# Side-chain swaps in a minibinder against a BrnT family toxin

The target is a bacterial BrnT family toxin.

Target sequence: MENGNTTQRLFEWDYEKEQRNMKIHKISFETARLVFNDNNRIELFDINHSGAEDRIITIGKVDKVLFVVYTERGEKTRIISARAATKAERRLYGNSYIGFTW

Starting binder: QSHLSNEERRRLRLKVMKAASIELKKLFLKLKKKEGPDVKKTKAYKKFTKKNSKKYHKKYGMTADYFLFMNRTVTN

Backbone model:
């Protein structure tokens, strides 16, 4: 098993934030992390909520289209929030040319 | 460019999106300072949107639909 490994994304999150997110949006972060398996997901920089750390929005499909906010911390992806995508966000996802001509 | 993996392209697009968002935010704040709090109701804003959509398509290969979503995020 020398070079047979694929790079696996590692996740972390704040337990209390996940509990709050689950109460409000009914989506666990265990479900949300599956969005990163969607090769068609769209990513956006969250300029208005980025400060010392870049916050990144990803829109992708698990069972339904989700809107997931994350940041990178070292080698881990930290999930901050997750919700169902709005109609406009689903439309962007469904029309996606990836958002770029390349 | 065709030799880049899908993940490498994704990371590069995110770098482009960050740069574009930062630039567009600065430009919008300058426009808002000039036009006042109702900037989005002005003809200057309509020109701003059309100009930057074309610019980011040419500069970054960003599609018009993606630009509209980014612009809404940046200017809200």

Every structure and binding outcome here comes from prediction, not measurement.

## Round 1: L12I+R13E+S21Y

Q: If L12I+R13E+S21Y goes into the binder, is the predicted complex more or less stable?

A: Less stable, so the start remains the incumbent. In binder helix 1, I12 only grazes target W102, where leucine packed. E13 keeps target F100 and W102 but loses I98, while Y21 gains packing against target F45 and I47. A looser fit on the target's tail may outweigh that gain, though no swap is tested alone.

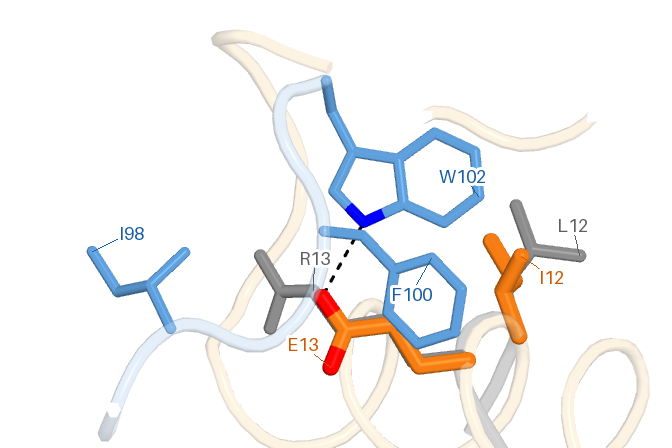
R13E and L12I, with old side chains gray, new ones orange, and target I98, F100 and W102 blue. Only one of the repeated predictions is pictured each time, with dashes for its possible hydrogen bonds; the text follows the consensus of the predictions, so the two can differ.

## Round 2: K18I+M62V+T73I

Q: With K18I+M62V+T73I, does the modelled binder hold onto the target any differently?

A: Yes, it is predicted to hold on better, and becomes the incumbent. In helix 1, I18 gives up lysine's salt bridge to target D54 but stays against F45. Loop residue V62 still meets target F100. In helix 3, I73 keeps the backbone hydrogen bond to target N48 and adds contact with L44. Extra nonpolar burial is a plausible reason, but the credit belongs to the trio.

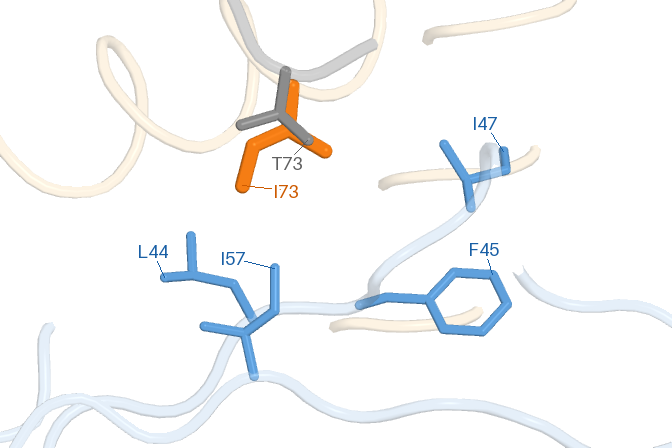
T73I among target L44, F45, I47 and I57.

## Round 3: E7Q

Q: Is the E7Q variant predicted to bind less well than the incumbent?

A: Yes, less well. E7, in binder helix 1, forms a salt bridge with target R9. Glutamine has a similar shape but no charge, and merely brushes target E75. Losing a negative charge near the target's arginines probably accounts for the drop.

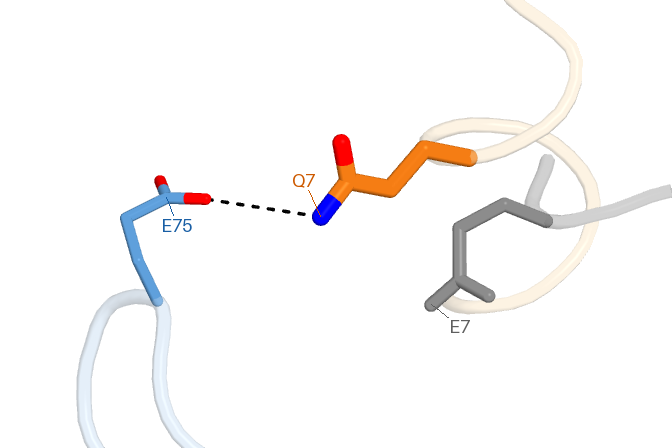
E7Q and target E75, with the old binder overlaid on the new pose.

## Round 4: R10H+G61H+Y66W

Q: Does R10H+G61H+Y66W make the computed complex more or less stable?

A: Far less stable. In helix 1, R10 hydrogen-bonds to the target backbone at N39 and R41, whereas histidine bonds only to N39. In helix 3, W66 lacks tyrosine's hydroxyl and loses the bond to the backbone of target E43, along with packing on I42 and E43. Loop residue H61 adds contact with target W102, apparently too little to compensate.

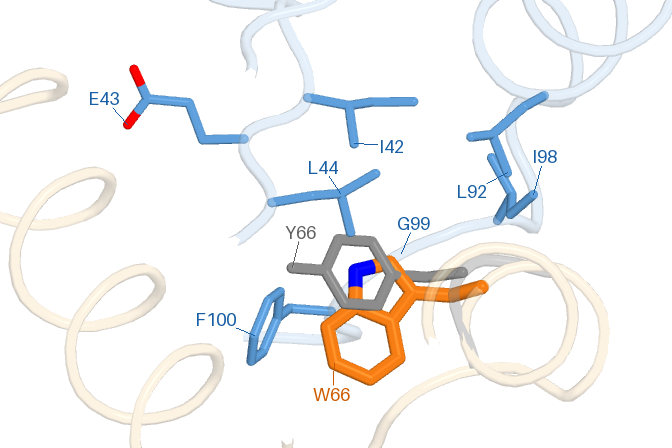
Y66W with target I42, E43, L44, G99 and F100.

## Round 5: V62M

Q: If we swap in V62M, does the binder's predicted hold change?

A: Not really, and the incumbent keeps valine. Both side chains rest against target F100, so this loop position seems to accept either nonpolar shape. Since this reverses one swap from round 2, that gain probably comes from K18I, T73I or both.

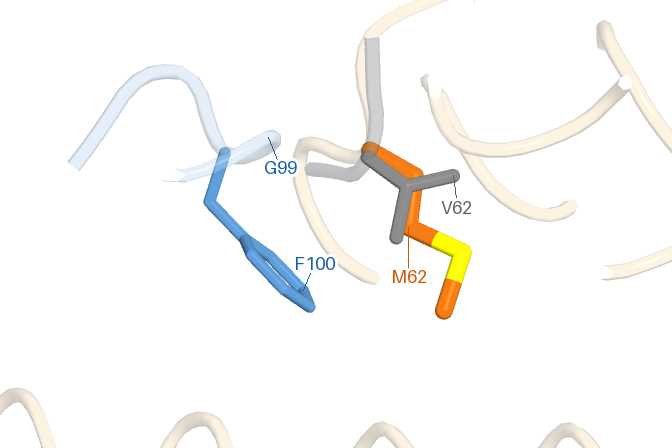
V62M beside target G99 and F100.

## Round 6: R10I+M17A+F69V

Q: Should we expect R10I+M17A+F69V to bind less well than the incumbent?

A: Yes, far less well in the prediction, which finds no reliable placement for the binder. Isoleucine cannot supply R10's hydrogen bonds to the target backbone. Alanine trims a lightly engaged helix 1 methionine, and valine shrinks the helix 3 side chain facing target L44, E89 and L92. This round cannot separate their effects.

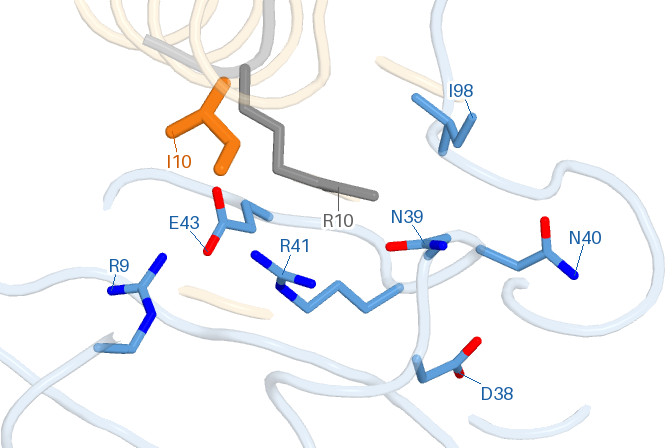
R10I laid onto the earlier pose, near target N39, R41 and E43.

## Round 7: R10T

Q: With R10T alone, is the modelled complex more or less stable?

A: Far less stable, again without a dependable pose. Threonine can donate a hydrogen bond, but is probably much too short to reach the backbone of target N39 and R41. One swap here is enough to unsettle the whole predicted interface.

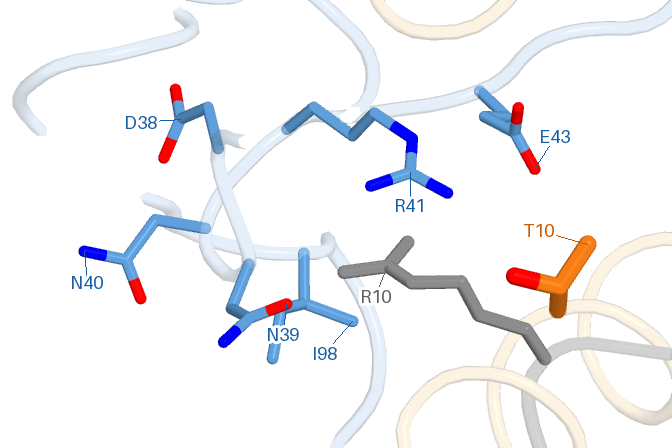
R10T placed on the earlier pose, beside target D38, N39, N40 and R41.

## Round 8: R10K

Q: Does R10K alter the binder's computed hold on the target?

A: Yes, the predicted hold is far weaker. The binder sits differently, with K10 against target N95 instead of N39 and R41. Lysine preserves the positive charge, so charge alone seems insufficient. Arginine's flat guanidinium group, which can bond to several backbone carbonyls at once, is the likely requirement.

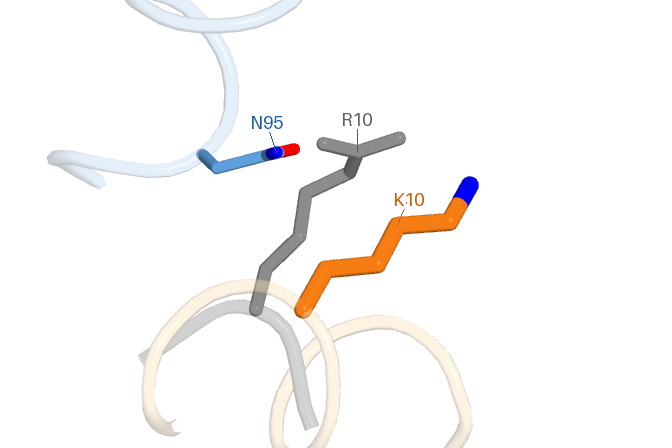
R10K and target N95, with the old binder superimposed on the new pose.

## Round 9: E7D

Q: Is E7D predicted to bind less well than the incumbent?

A: No, about as well, and E7 stays. Aspartate is one carbon shorter but still forms the salt bridge with target R9. Set beside E7Q, this suggests that charge matters more than length at this position.

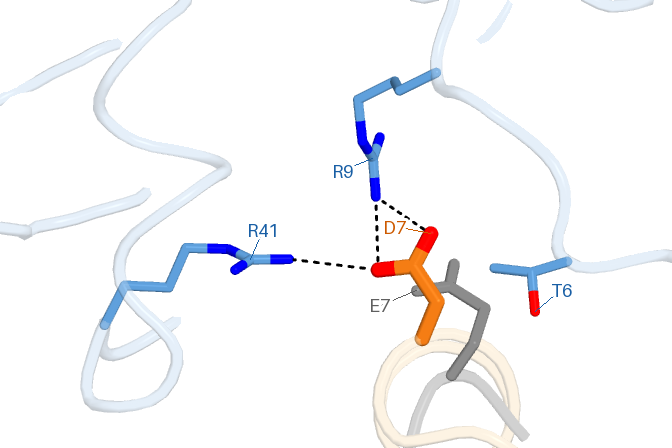
E7D with target T6, R9 and R41.

## Round 10: L14H+I18F+Y66E

Q: If L14H+I18F+Y66E goes in, does predicted stability rise or fall?

A: It falls sharply, and no trustworthy pose emerges. In the incumbent's helix 1, L14 touches target I56 and I18 touches target F45, while binder Y66 lies among target I42, L44 and F100. Polar histidine, bulkier phenylalanine and charged glutamate could each disturb these largely nonpolar contacts.

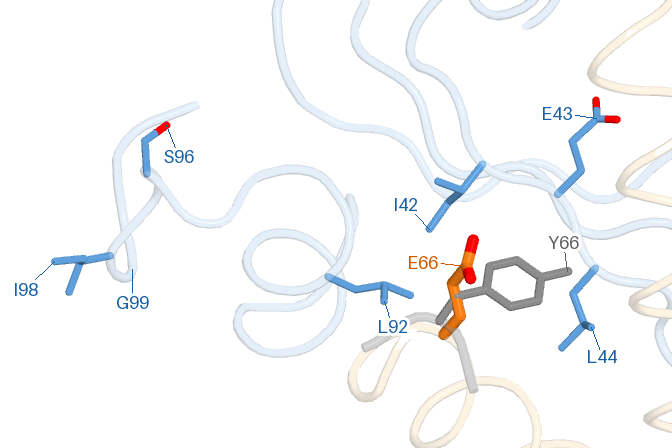
Y66E with target I42, E43, L44 and L92.

## Round 11: R10W

Q: If we swap in R10W, does the modelled binder hold on any differently?

A: Yes, it loses much of its predicted hold. The pose moves, W10 finds no consistent partner, and binder S21 comes away from target F45. Tryptophan is large and flat, but its single side-chain donor apparently cannot replace arginine's hydrogen bonding.

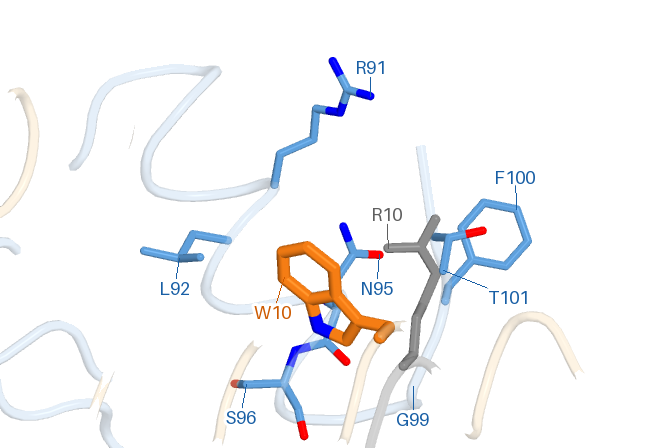
R10W with target R91, L92, N95 and F100, the old binder laid onto the new pose.

## Round 12: G61N+T63S+D65P

Q: Is G61N+T63S+D65P expected to bind less well than the incumbent?

A: No, about as well, so the incumbent stands. The binder's loop changes partners along the target's tail: position 61 moves its backbone pairing from target T101 to G99, and position 63 from target G99 to Y97. In helix 3, P65 meets target N95. The new pairing seems to make up for the old.

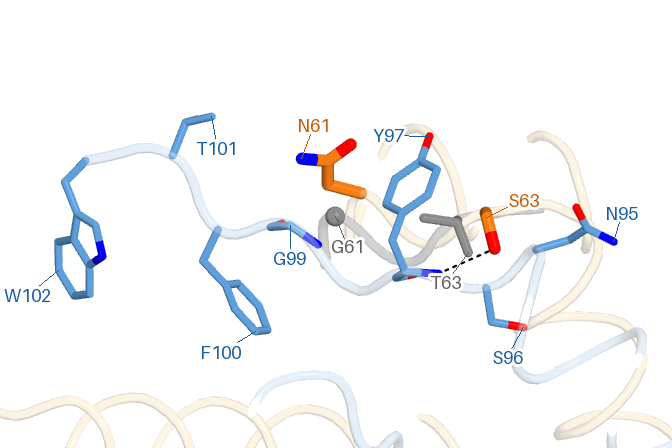
T63S and G61N alongside target Y97, G99, F100 and T101.

## Round 13: M17N

Q: Does M17N leave the computed complex more or less stable?

A: About equally stable, and it is not carried forward. The incumbent's M17, in helix 1, only skims the target. Asparagine contacts target L44 and hydrogen-bonds to the backbone of F45, while binder S21 loses its packing there. The new bond may simply repay the cost of taking an amide out of water.

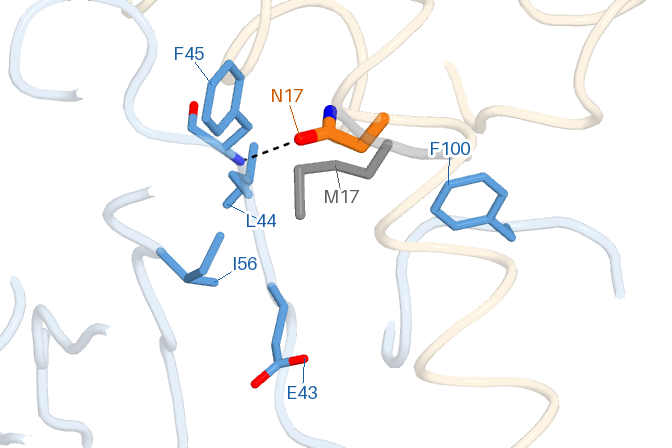
M17N near target E43, L44, F45 and F100.

## Round 14: T63Y+D65N+F69V

Q: With T63Y+D65N+F69V, is the predicted hold any different?

A: Yes, it is computed to be far weaker. The binder shifts, and none of the three new residues keeps a lasting contact. T63's hydrogen bonds to target S96 and G99 disappear, as does binder Y66's bond to target E43. Tyrosine may be too bulky for a loop position that tolerates serine, though that swap is not isolated.

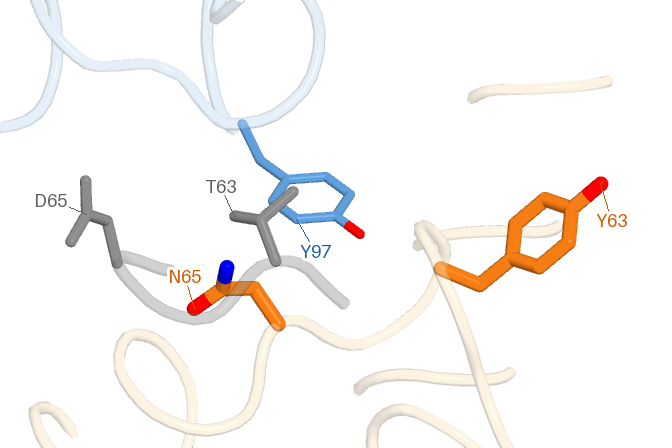
T63Y and D65N with target Y97, the old binder overlaid on the new pose.

## Round 15: F69M

Q: Does F69M bind less well than the incumbent in the prediction?

A: No, about as well, and the incumbent is unchanged. Methionine reaches from helix 3 to the same target residues, L44, E89 and L92, so an aromatic ring appears unnecessary. Binder E7's salt bridge to target R9 drops out, suggesting that this particular pairing is dispensable.

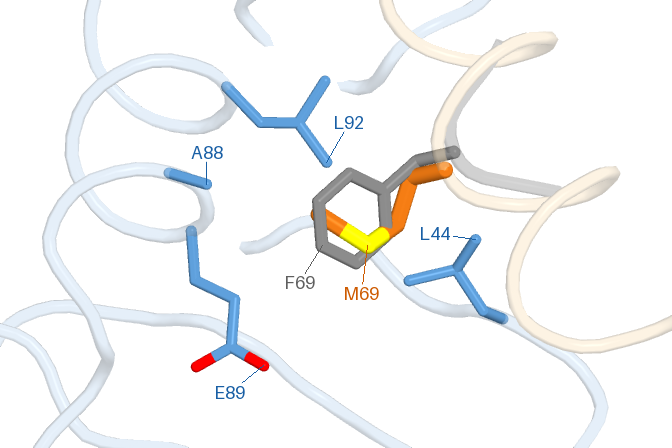
F69M facing target L44, A88, E89 and L92.

## Round 16: F69V

Q: If F69V goes in alone, is the predicted complex more or less stable?

A: More stable, making this the new incumbent. Valine retains target L44, E89 and L92 and adds A88. Binder S21 and I22 now meet target I47, and binder D65 meets target R91. A compact, branched side chain may let the helices settle closer. The losses in rounds 6 and 14 therefore probably stem from the accompanying swaps.

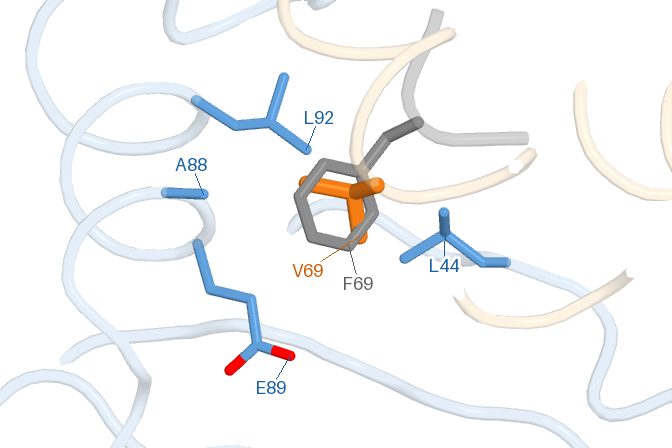
F69V facing target L44, A88, E89 and L92.

## Round 17: V69A

Q: If we swap in V69A, does the modelled hold change?

A: Yes, the binder is predicted to lose hold, so valine stays. Alanine still touches target L44 and L92 but no longer reaches A88 or E89. Farther away, target R41 loses its salt bridge with binder E7 and its backbone hydrogen bond with binder R10. A lone methyl group seems to underfill the site.

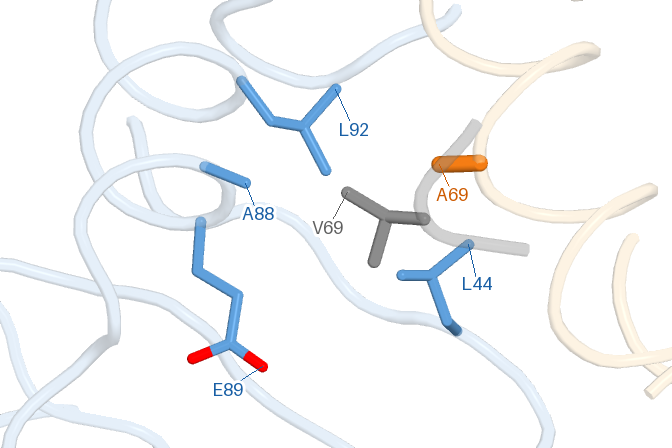
V69A facing target L44, A88, E89 and L92.

## Round 18: M17I+K25R+R72Y

Q: Is M17I+K25R+R72Y predicted to bind less well than the incumbent?

A: Yes, far less well. In helix 1, I17 adds packing on target L44 and F45, and R25 keeps lysine's contacts with target I47 and N48. In helix 3, Y72 has no regular partner, where arginine grazed target A88. Binder S21 and I22 leave target I47, and binder E7 loses its bridge to target R41. These mixed changes do not readily explain so large a drop.

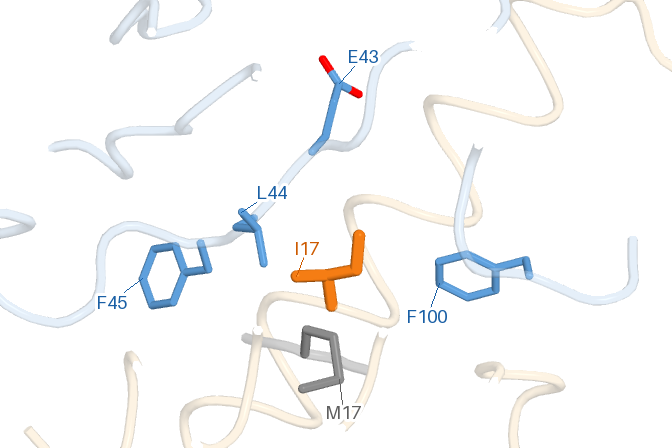
M17I with target E43, L44, F45 and F100.

## What this target wants from a binder

The best design is the round 16 incumbent, carrying K18I+M62V+F69V+T73I. It is predicted to bind far better than the start, with a confidently modelled interface.

Final binder: QSHLSNEERRRLRLKVMIAASIELKKLFLKLKKKEGPDVKKTKAYKKFTKKNSKKYHKKYGVTADYFLVMNRIVTN

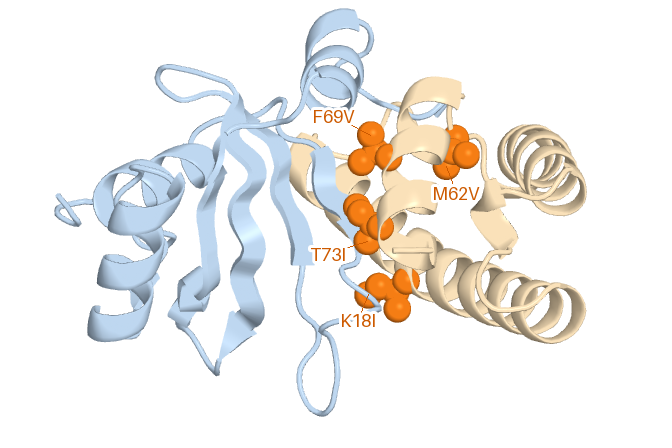
The final complex, with the target pale blue, the binder pale orange, and side chains that differ from the start as orange spheres.

Most clearly, the predictions favor arginine at binder position 10, bonding to the backbone of target N39 and R41 despite the like charge nearby. Threonine, lysine and tryptophan each fare far worse. They also favor an acid at position 7, where either length serves and neutral glutamine falls short.

At binder position 69, facing target L44, A88, E89 and L92, valine does best, ahead of both the larger side chains and alanine. Binder I18 and I73 extend the nonpolar surface over target F45 and L44, while position 62 accepts valine or methionine against target F100, and position 17 tolerates asparagine.

Evidence from combined swaps is less certain. It favors keeping binder Y66 for its packing and its bond to target E43, binder L12 and R13 against target W102, binder L14 against target I56, and a small hydroxyl-bearing residue at position 63. Acids at 13 or 66 and bulky replacements at 63 or 66 appear only in variants predicted to bind worse, and are best avoided.